# An antibody Fv against a DUF5659 domain-containing protein

An arginine in a loop of the target, met by an aspartate and two aromatic rings from the starting antibody's light chain, is the most distinctive residue of this site. The target is a DUF5659 domain-containing protein from Bacillales. Every structure and binding outcome here is computed, and none has been measured.

Target sequence: MPKLKNIYKKTLAIELIKMGHDLHHTMRNRSNPKYQIYVLVETPEMIRDLLAIVERDERLYQERHRK

Starting Fv: VH: EVQLVESGGGLVQPGGSLRLSCAASGFFFGYYSMNWVRQAPGKGLEWVGEIDLEDDEITTHYAESVKGRFTISRDDSKNSLYLQMNSLKTEDTAVYYCARLFEDDIVPLYEGYDFDPWGQGTTVTVSS VL: DIVMTQTPLSLSVTPGQPASISCKSSQSFEDGPNQSYINWVLQKPGQSPQRLIYEVSKRLSGVPDRFSGSGSGTDFTLKISRVEAEDVGVYYCMQDYFLYTFGQGTKLEIK

Modelled complex:
């Protein structure tokens, strides 16, 4: 059985998929059915890329709010 | 250092109103969903509500016990979370925590940090 | 509504001995192969809560490996292989399958 990871932010999920990570399935967000949960196969490479995206986004946020 | 600090608790009569604040520092506050959790004297933890951001749209959710009476809001420019409590009842007496409960896609992945912030709590007493 | 039921509600343990806490949900988490919706939270005396375990069995950074989580379906367990004095407090399971629900808590004391 593959390890699976729920990804709730759409933009994060799309970027990971574009990088070649495996989308296993989607499902409705039960608390907010207007949105989907993106269930990806969890690999060490996917987790590494996930962390890099978040670090990049945090740096960009800080740069925008310095000025 | 990551911090959440609640304030605004106090003594209020039934039917009254109170506004709690939560000041965040040391992390990218605007990225995360935020929650209020309460704990009545001598009792366990009870989820109160959540405010999140999805596709630039703010969404709130509430426990049935507070729906229609409590309103959660946030001001990301001030790194602040708020809980407006109206029509207070004696059963709303509790310590109120702000916290991050949502399994964020990224929080459990941070090395070297216990990145699961909870505030210290602020006490609300609803009594005649 | 999802109800999380913990047993026991109170537990007294000799230091160095194992402890086990059960959490049972009122419904299964119907998501096919994905069973990742259980968290364990500790509130030490006089402190705010802190999460120990997420996604059933994953430890947060800094949580000792004597803590382990397991389970599936409706039945989940937190185990402490060797209880230490610093482990005293109230342990809560929490589901995040649909919004959030805490169990009643299990108070762990040293005998």
């Amino acid at each position: 059985m593959p390890k699976l990871k729920n990804i709730y932010k759409k933009t994060l999920a799309i970027e990971l998929i574009k990088m070649g990570h495996d989308l296993h399935h989607t499902m409705r967000n039960r608390s907010n059915p207007k949105y989907q949960i993106y269930v990806l196969v969890e690999t060490p490479e996917m987790i590494r890329d996930l962390l890099a995206i978040v670090e990049r986004d945090e740096r960009l946020y800080q740069e925008r709010h310095r000025k | 250092e990551v911090q959440l600090v609640e304030s605004g608790g106090g003594l209020v009569q039934p039917g009254g109103s109170l506004r709690l604040s939560c000041a965040a520092s040391g992390f990218f506050f605007g990225y995360y969903s935020m929650n209020w959790v309460r704990q009545a004297p001598g009792k366990g933890l009870e989820w109160v509500g959540e405010i999140d951001l999805e596709d630039d749209e703010i969404t709130t959710h509430y426990a049935e016990s507070v729906k229609g009476r409590f309103t959660i809001s946030r001001d990301d420019s001030k790194n602040s979370l708020y809980l407006q409590m109206n029509s207070l009842k004696t059963e709303d007496t509790a310590v109120y925590y702000c916290a991050r409960l949502f399994e964020d896609d990224i929080v459990p992945l941070y090395e070297g940090y216990d990145f699961d912030p909870w505030g210290q709590g602020t006490t609300v007493t609803v009594s005649s | 509504d999802i109800v999380m039921t913990q047993t026991p509600l109170s537990l007294s343990v000799t230091p160095g001995q194992p402890a086990s806490i059960s959490c049972k949900s009122s419904q299964s988490f119907e998501d096919g192969p994905n069973q990742s919706y259980i968290n364990w939270v500790l509130q030490k005396p006089g402190q705010s809560p802190q999460r120990l375990i997420y996604e059933v069995s994953k430890r947060l950074s800094g949580v000792p490996d004597r803590f382990s989580g397991s389970g599936s379906g409706t039945d989940f367990t937190l185990k402490i292989s060797r209880v230490e004095a610093e482990d005293v407090g109230v342990y809560y399971c929490m589901q995040d399958y649909f919004l959030y629900t805490f169990g009643q808590g299990t108070k762990l004391e040293i005998k």

Binder residues carry H: or L: for the heavy or light chain and are numbered sequentially along each chain. Target residues have no prefix. Each mutant is made from, and compared with, the best design so far, called the parent sequence.

## CDR-H1 and the neighboring heavy-chain loops

H:Y31D replaces a CDR-H1 tyrosine that lies against K9 and makes a backbone hydrogen bond to it. After this substitution, the predicted affinity is far lower, and the complex has no reliable pose. Aspartate could still make a backbone bond, so the likelier cost is the missing ring, or a new negative charge near the target's D57 and E58.

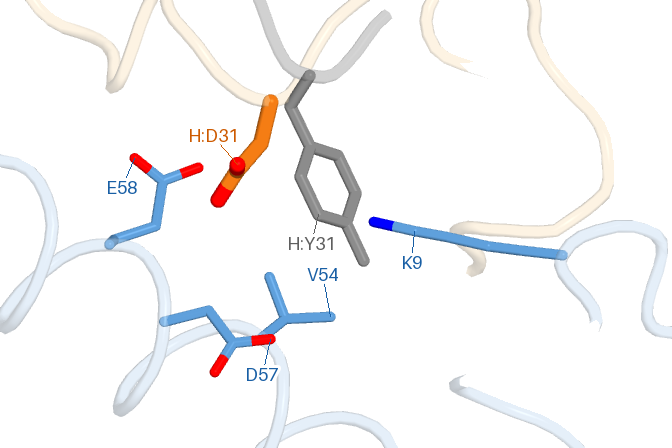
H:Y31D with K9, V54, D57 and E58, showing the old side chain in gray, the new one in orange and target residues in blue. In every panel, a dashed line is a polar contact in that particular model; the discussion ignores those that don't recur across predictions.

H:D56N/H:L101G changes one residue in CDR-H2 and one in CDR-H3, neither in steady contact with the target. The pair is predicted to weaken binding. The Fv cannot be placed with confidence, and contacts do not explain why. Glycine may loosen the base of CDR-H3.

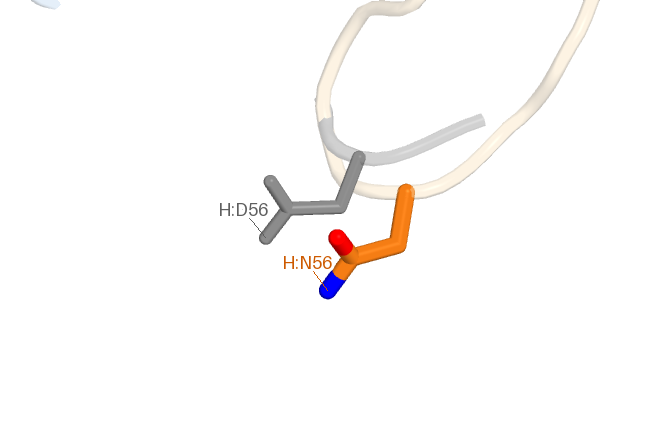
H:D56N, with the mutant laid onto the parent's pose and no target residue close enough to draw.

In H:F28R/H:Y110I, the outgoing phenylalanine rests on the helical residues D57, E58 and Y61, while the tyrosine only grazes L51 and E58. The prediction classes this mutant as affinity-reducing, and its docking is uncertain. Arginine looks like a match for those acids, but the helix may prefer a flat, nonpolar ring. Either substitution could be responsible.

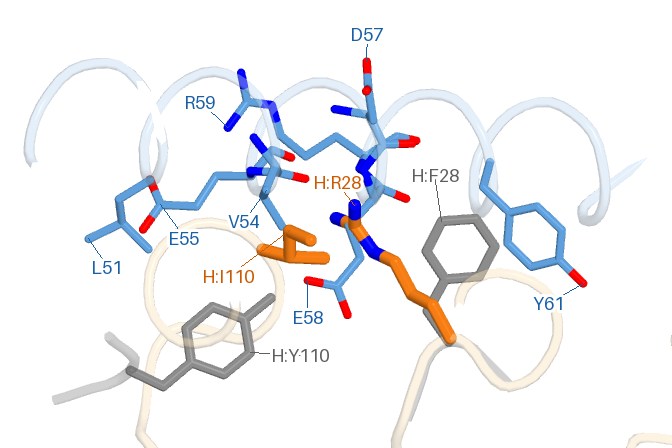
H:F28R/H:Y110I laid onto the parent's pose, with L51, V54, E55, D57, E58, R59 and Y61.

## CDR-L3 and the R30 loop

L:L99I alters a leucine whose backbone hydrogen-bonds to S31. The computed binding call is a loss, with no dependable pose to inspect. Isoleucine branches right beside the main chain, so it may disfavor the loop shape that bond requires.

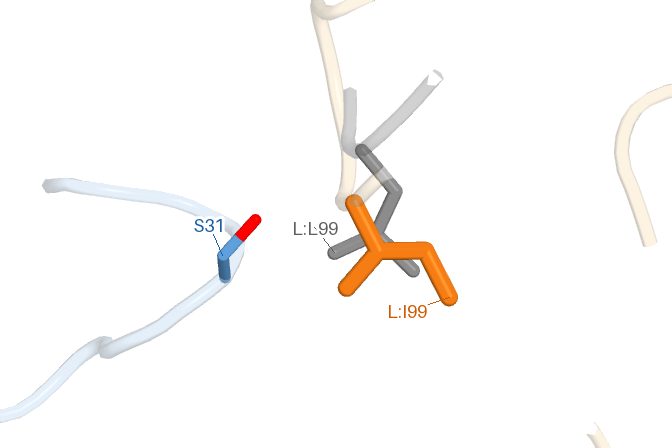
L:L99I beside the target's S31.

H:D55P/H:F102P/H:Y110M/L:Y97D spans three loops. In the parent sequence, H:D55 sits against Y35, H:F102 against Y8, and H:Y110 brushes L51 and E58, while L:Y97 both packs against R30 and hydrogen-bonds to it. With these substitutions, the modelled affinity is lower. No convincing complex emerges. Two prolines could distort the heavy-chain loops, and R30 loses an aromatic partner, but the effects cannot be separated.

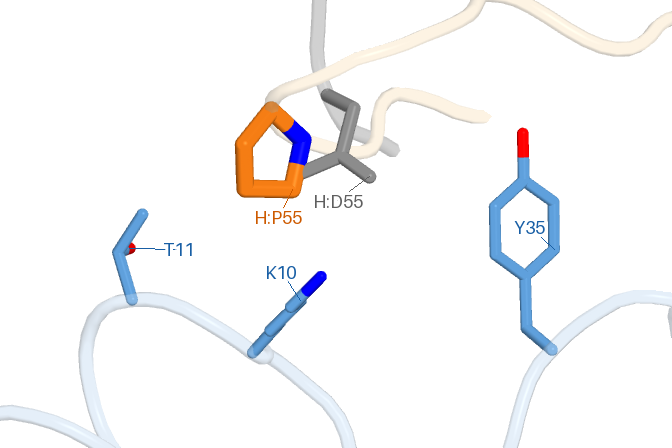
H:D55P with the target's K10, T11 and Y35.

## CDR-H2, CDR-L1 and the target's strands

H:L53F/H:D56N enlarges a leucine that just reaches K9 and neutralizes an aspartate with no steady partner. The pair leaves predicted binding about unchanged, so the starting design remains the parent sequence. H:F53 makes a backbone hydrogen bond to K9 and L:P33 picks up M1, apparently to little effect.

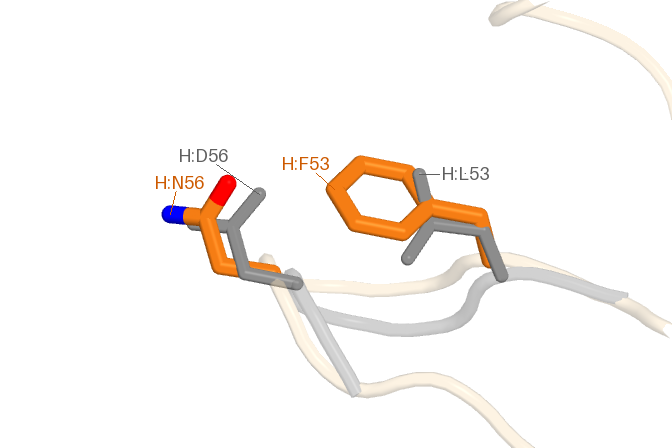
H:L53F/H:D56N, with no target residue close enough to draw.

H:D56N/H:E103S/L:P33Y/L:F98V takes the same noncontacting aspartate along with H:E103, which skims K5 and Y8, L:P33, which rests on the target's L4, and L:F98, which covers R30 and S31. This set is computed to be affinity-enhancing and becomes the parent sequence.

L:Y33 now lies on H24 and H25, H:S103 fits against Y8, and L:V98 keeps R30, while H:N56 still has no partner. Elsewhere, H:F102 leaves Y8, L:D31 loses its salt bridge to R30, and L:K58 is no longer close to the like-charged K3. A tyrosine against two histidines is a plausible source of the gain, though no substitution is isolated.

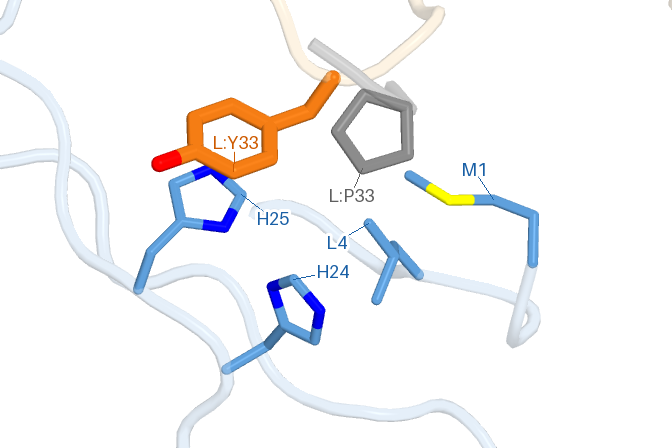
L:P33Y with the target's M1, L4, H24 and H25.

H:F28H/H:D55W changes the phenylalanine on D57, E58 and Y61 and the aspartate on Y35. Here the prediction is a large loss, and the binding mode is unresolved. Histidine offers the helix a smaller, more polar ring, and tryptophan may crowd CDR-H2.

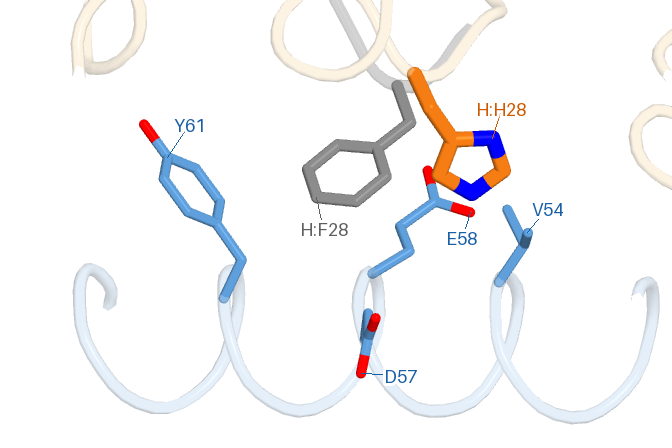
H:F28H, with the mutant laid onto the parent's pose, beside V54, D57, E58 and Y61.

H:D55Y changes only that aspartate against Y35. Afterward, the expected affinity is far lower, again without a trustworthy pose. Proline, tryptophan and tyrosine here have all appeared in poorer mutants, suggesting that a small acidic residue suits this lysine-rich part of the target.

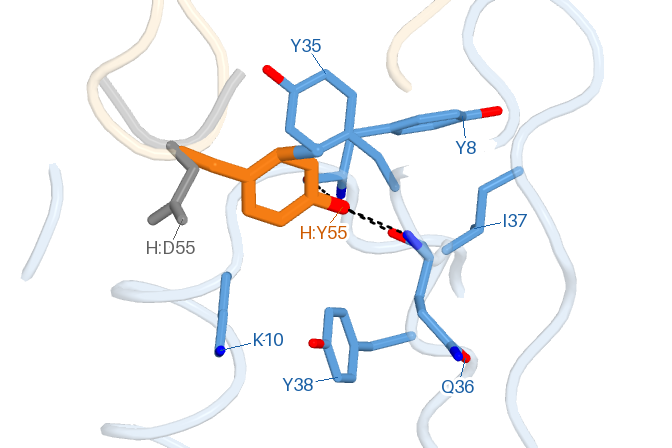
H:D55Y with Y8, K10, Y35, Q36, I37 and Y38.

## Around Y8 and K9

H:F102L replaces the CDR-H3 phenylalanine that no longer holds a steady contact. It strengthens predicted binding and is carried forward. H:L102 packs against Y8, H:D104 gains a hydrogen bond to Y8, the H:I106 backbone bonds to K5, and H:D55 reaches K10, although H:Y31 loses its backbone bond to K9. The smaller hydrophobic side chain probably lets the loop settle around Y8.

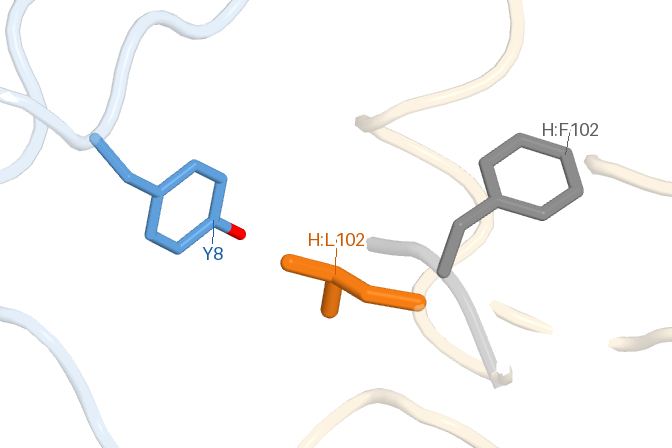
H:F102L beside the target's Y8.

Next is H:L53R/H:V107A/H:Y110D/L:Y97W. In the parent sequence, H:L53 bonds through its backbone to K9, H:V107 covers I47 and L51, H:Y110 touches L51, and L:Y97 holds R30 by packing and a backbone bond. The mutant is modelled as strongly affinity-reducing.

H:R53 lies against Y8, H:A107 merely grazes K5, H:D110 has no steady partner, and L:W97 rests on M27 and R30. H:D55 also leaves K10 and Y35. Uncovering the hydrophobic I47 and L51 and bringing a positive charge near K9 are both plausible costs.

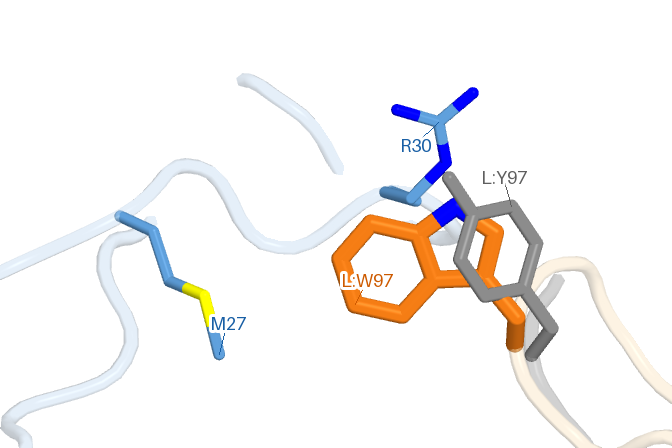
L:Y97W with the target's M27 and R30.

H:L53F/H:E57D changes the leucine whose backbone bonds to K9 and shortens a glutamate that forms a salt bridge with K34 and a hydrogen bond to Y35. The predicted call is a gain, and both substitutions join the parent sequence.

H:F53 lies across Y8 and K9, and H:D57 keeps both of the glutamate's interactions. H:D55 shifts from K10 and Y35 to pack against K9 and form a salt bridge with it, while H:N56 replaces H:E54 against Y35. Since H:L53F made little difference in an earlier pair, the shorter acid or the altered background may be what permits this rearrangement.

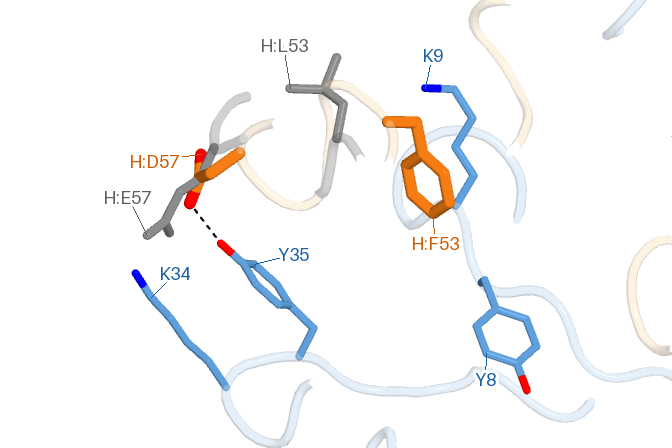
H:L53F/H:E57D with Y8, K9, K34 and Y35.

## The rim of the interface

H:I58Y/L:K58D changes residues in CDR-H2 and CDR-L2 that have no stable target contact in the parent sequence. After these substitutions, the computed affinity is higher, and both are kept. Neither new residue engages the target, so the contacts leave this gain unexplained.

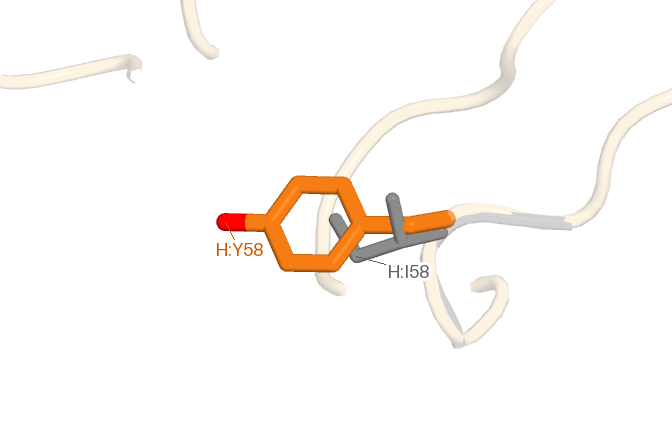
H:I58Y, with no target residue close enough to draw.

L:S36I/L:D58N likewise alters two residues without steady partners. It leaves modelled binding essentially unchanged and is not adopted. Both positions remain out of contact. New hydrogen bonds from H:D55 to the T11 backbone and from L:Q35 to N6 may offset the loss of the H:D104 bond to Y8 and of H:Y110 packing against L51.

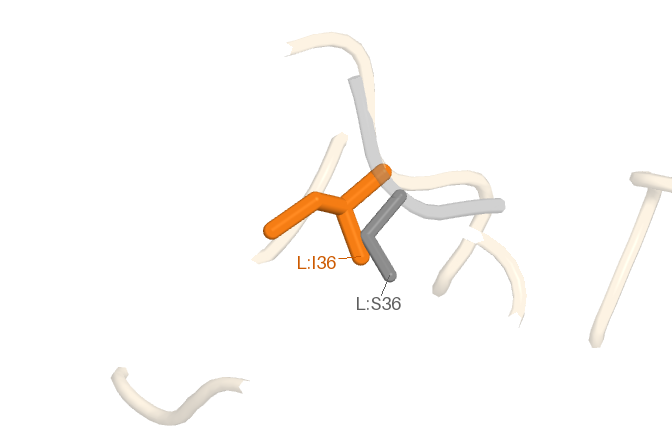
L:S36I, with no target residue within drawing distance.

## The L51 helix and the light-chain face

H:Y110D/L:Y97W replaces one tyrosine now lying on I47 and L51 and another that packs against R30 and makes a backbone bond to it. The prediction is roughly affinity-neutral, and the parent sequence stands.

L:W97 preserves both interactions with R30. H:D110 disengages, H:V107 leaves I47, and H:D104 trades its Y8 bond for one to the N6 backbone. The earlier large loss involving this pair therefore more likely came from H:L53R or H:V107A, although the parent sequence has since changed.

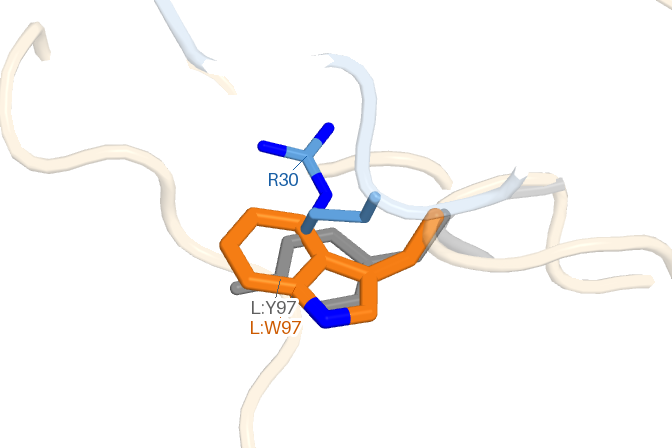
L:Y97W beside the target's R30.

L:D31F/L:V98Q changes the aspartate against M27 and the valine against R30. The computed call is no appreciable change, and neither is retained. L:Q98 stays on R30 and adds a hydrogen bond to its backbone, while L:F31 finds no steady partner. The new bond may compensate for that, and for the lost H:D55 packing against K9 and L:Y37 bond to N6.

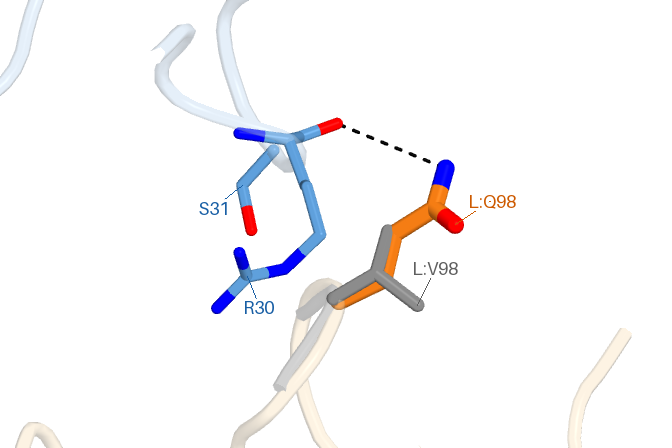
L:V98Q with the target's R30 and S31.

H:Y110L/L:Y33T removes the tyrosine on I47 and L51 and the one on H24 and H25. The predicted affinity afterward is about the same, so the parent sequence is kept. H:L110 still touches L51, L:T33 meets M27 and V39, and L:D31 regains its salt bridge to R30. H:D104 exchanges its bonds to N6 and Y8 for one to the N6 backbone. CDR-L1 seems to have more than one comparable way to sit on this face.

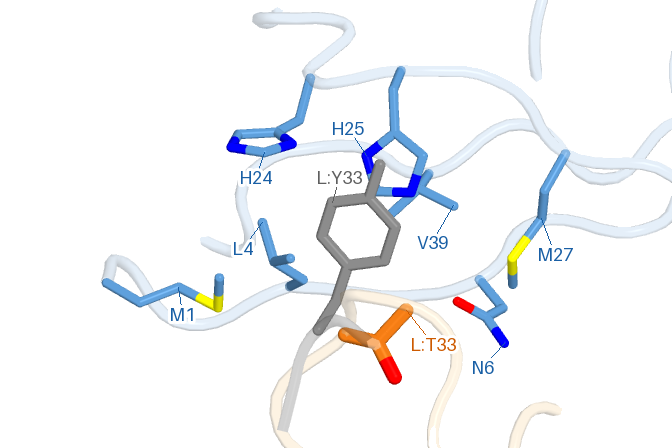
L:Y33T with the target's M1, L4, N6, H24, H25, M27 and V39.

## The whole interface

The best design carries H:L53F/H:D56N/H:E57D/H:I58Y/H:F102L/H:E103S and L:P33Y/L:K58D/L:F98V. It is predicted to bind far better than the starting Fv, with a confidently modelled interface.

Final Fv: VH: EVQLVESGGGLVQPGGSLRLSCAASGFFFGYYSMNWVRQAPGKGLEWVGEIDFEDNDYTTHYAESVKGRFTISRDDSKNSLYLQMNSLKTEDTAVYYCARLLSDDIVPLYEGYDFDPWGQGTTVTVSS VL: DIVMTQTPLSLSVTPGQPASISCKSSQSFEDGYNQSYINWVLQKPGQSPQRLIYEVSDRLSGVPDRFSGSGSGTDFTLKISRVEAEDVGVYYCMQDYVLYTFGQGTKLEIK

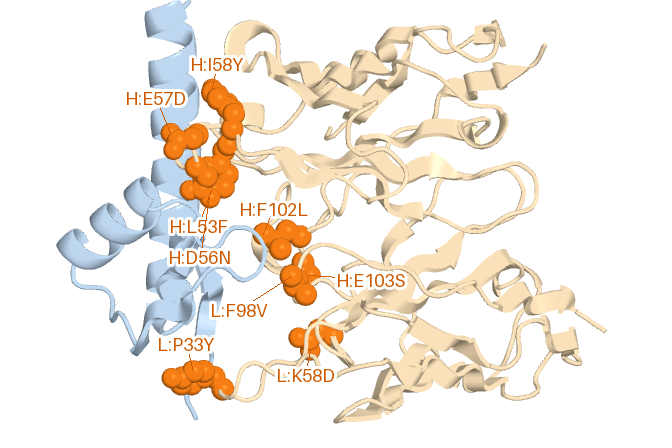
The final complex, with the target in pale blue, the binder in pale orange and side chains that differ from the start as orange spheres.

The predictions favor a binder that surrounds Y8 and K9 with hydrophobic packing and meets the nearby lysines with short acids. H:L102, the only substitution to give a predicted gain on its own, joins H:F53 against Y8. H:D104 hydrogen-bonds to N6 and Y8, H:D55 pairs with K9, and H:D57 with K34. Aromatic rings at H:F28 and H:Y31 cover the helix around V54 and D57.

On the light chain, the models favor an aromatic residue at L:97 against R30 and leucine at L:99 beside S31. L:33, L:98 and H:110 accept quite different side chains.

The clearest things to avoid are aspartate at H:31, a bulky aromatic at H:55 and isoleucine at L:99. Combined mutants also argue, less firmly, against replacing H:F28 with a polar residue, putting a positive charge at H:53, trimming H:V107 away from I47, and introducing proline or glycine at the base of CDR-H3.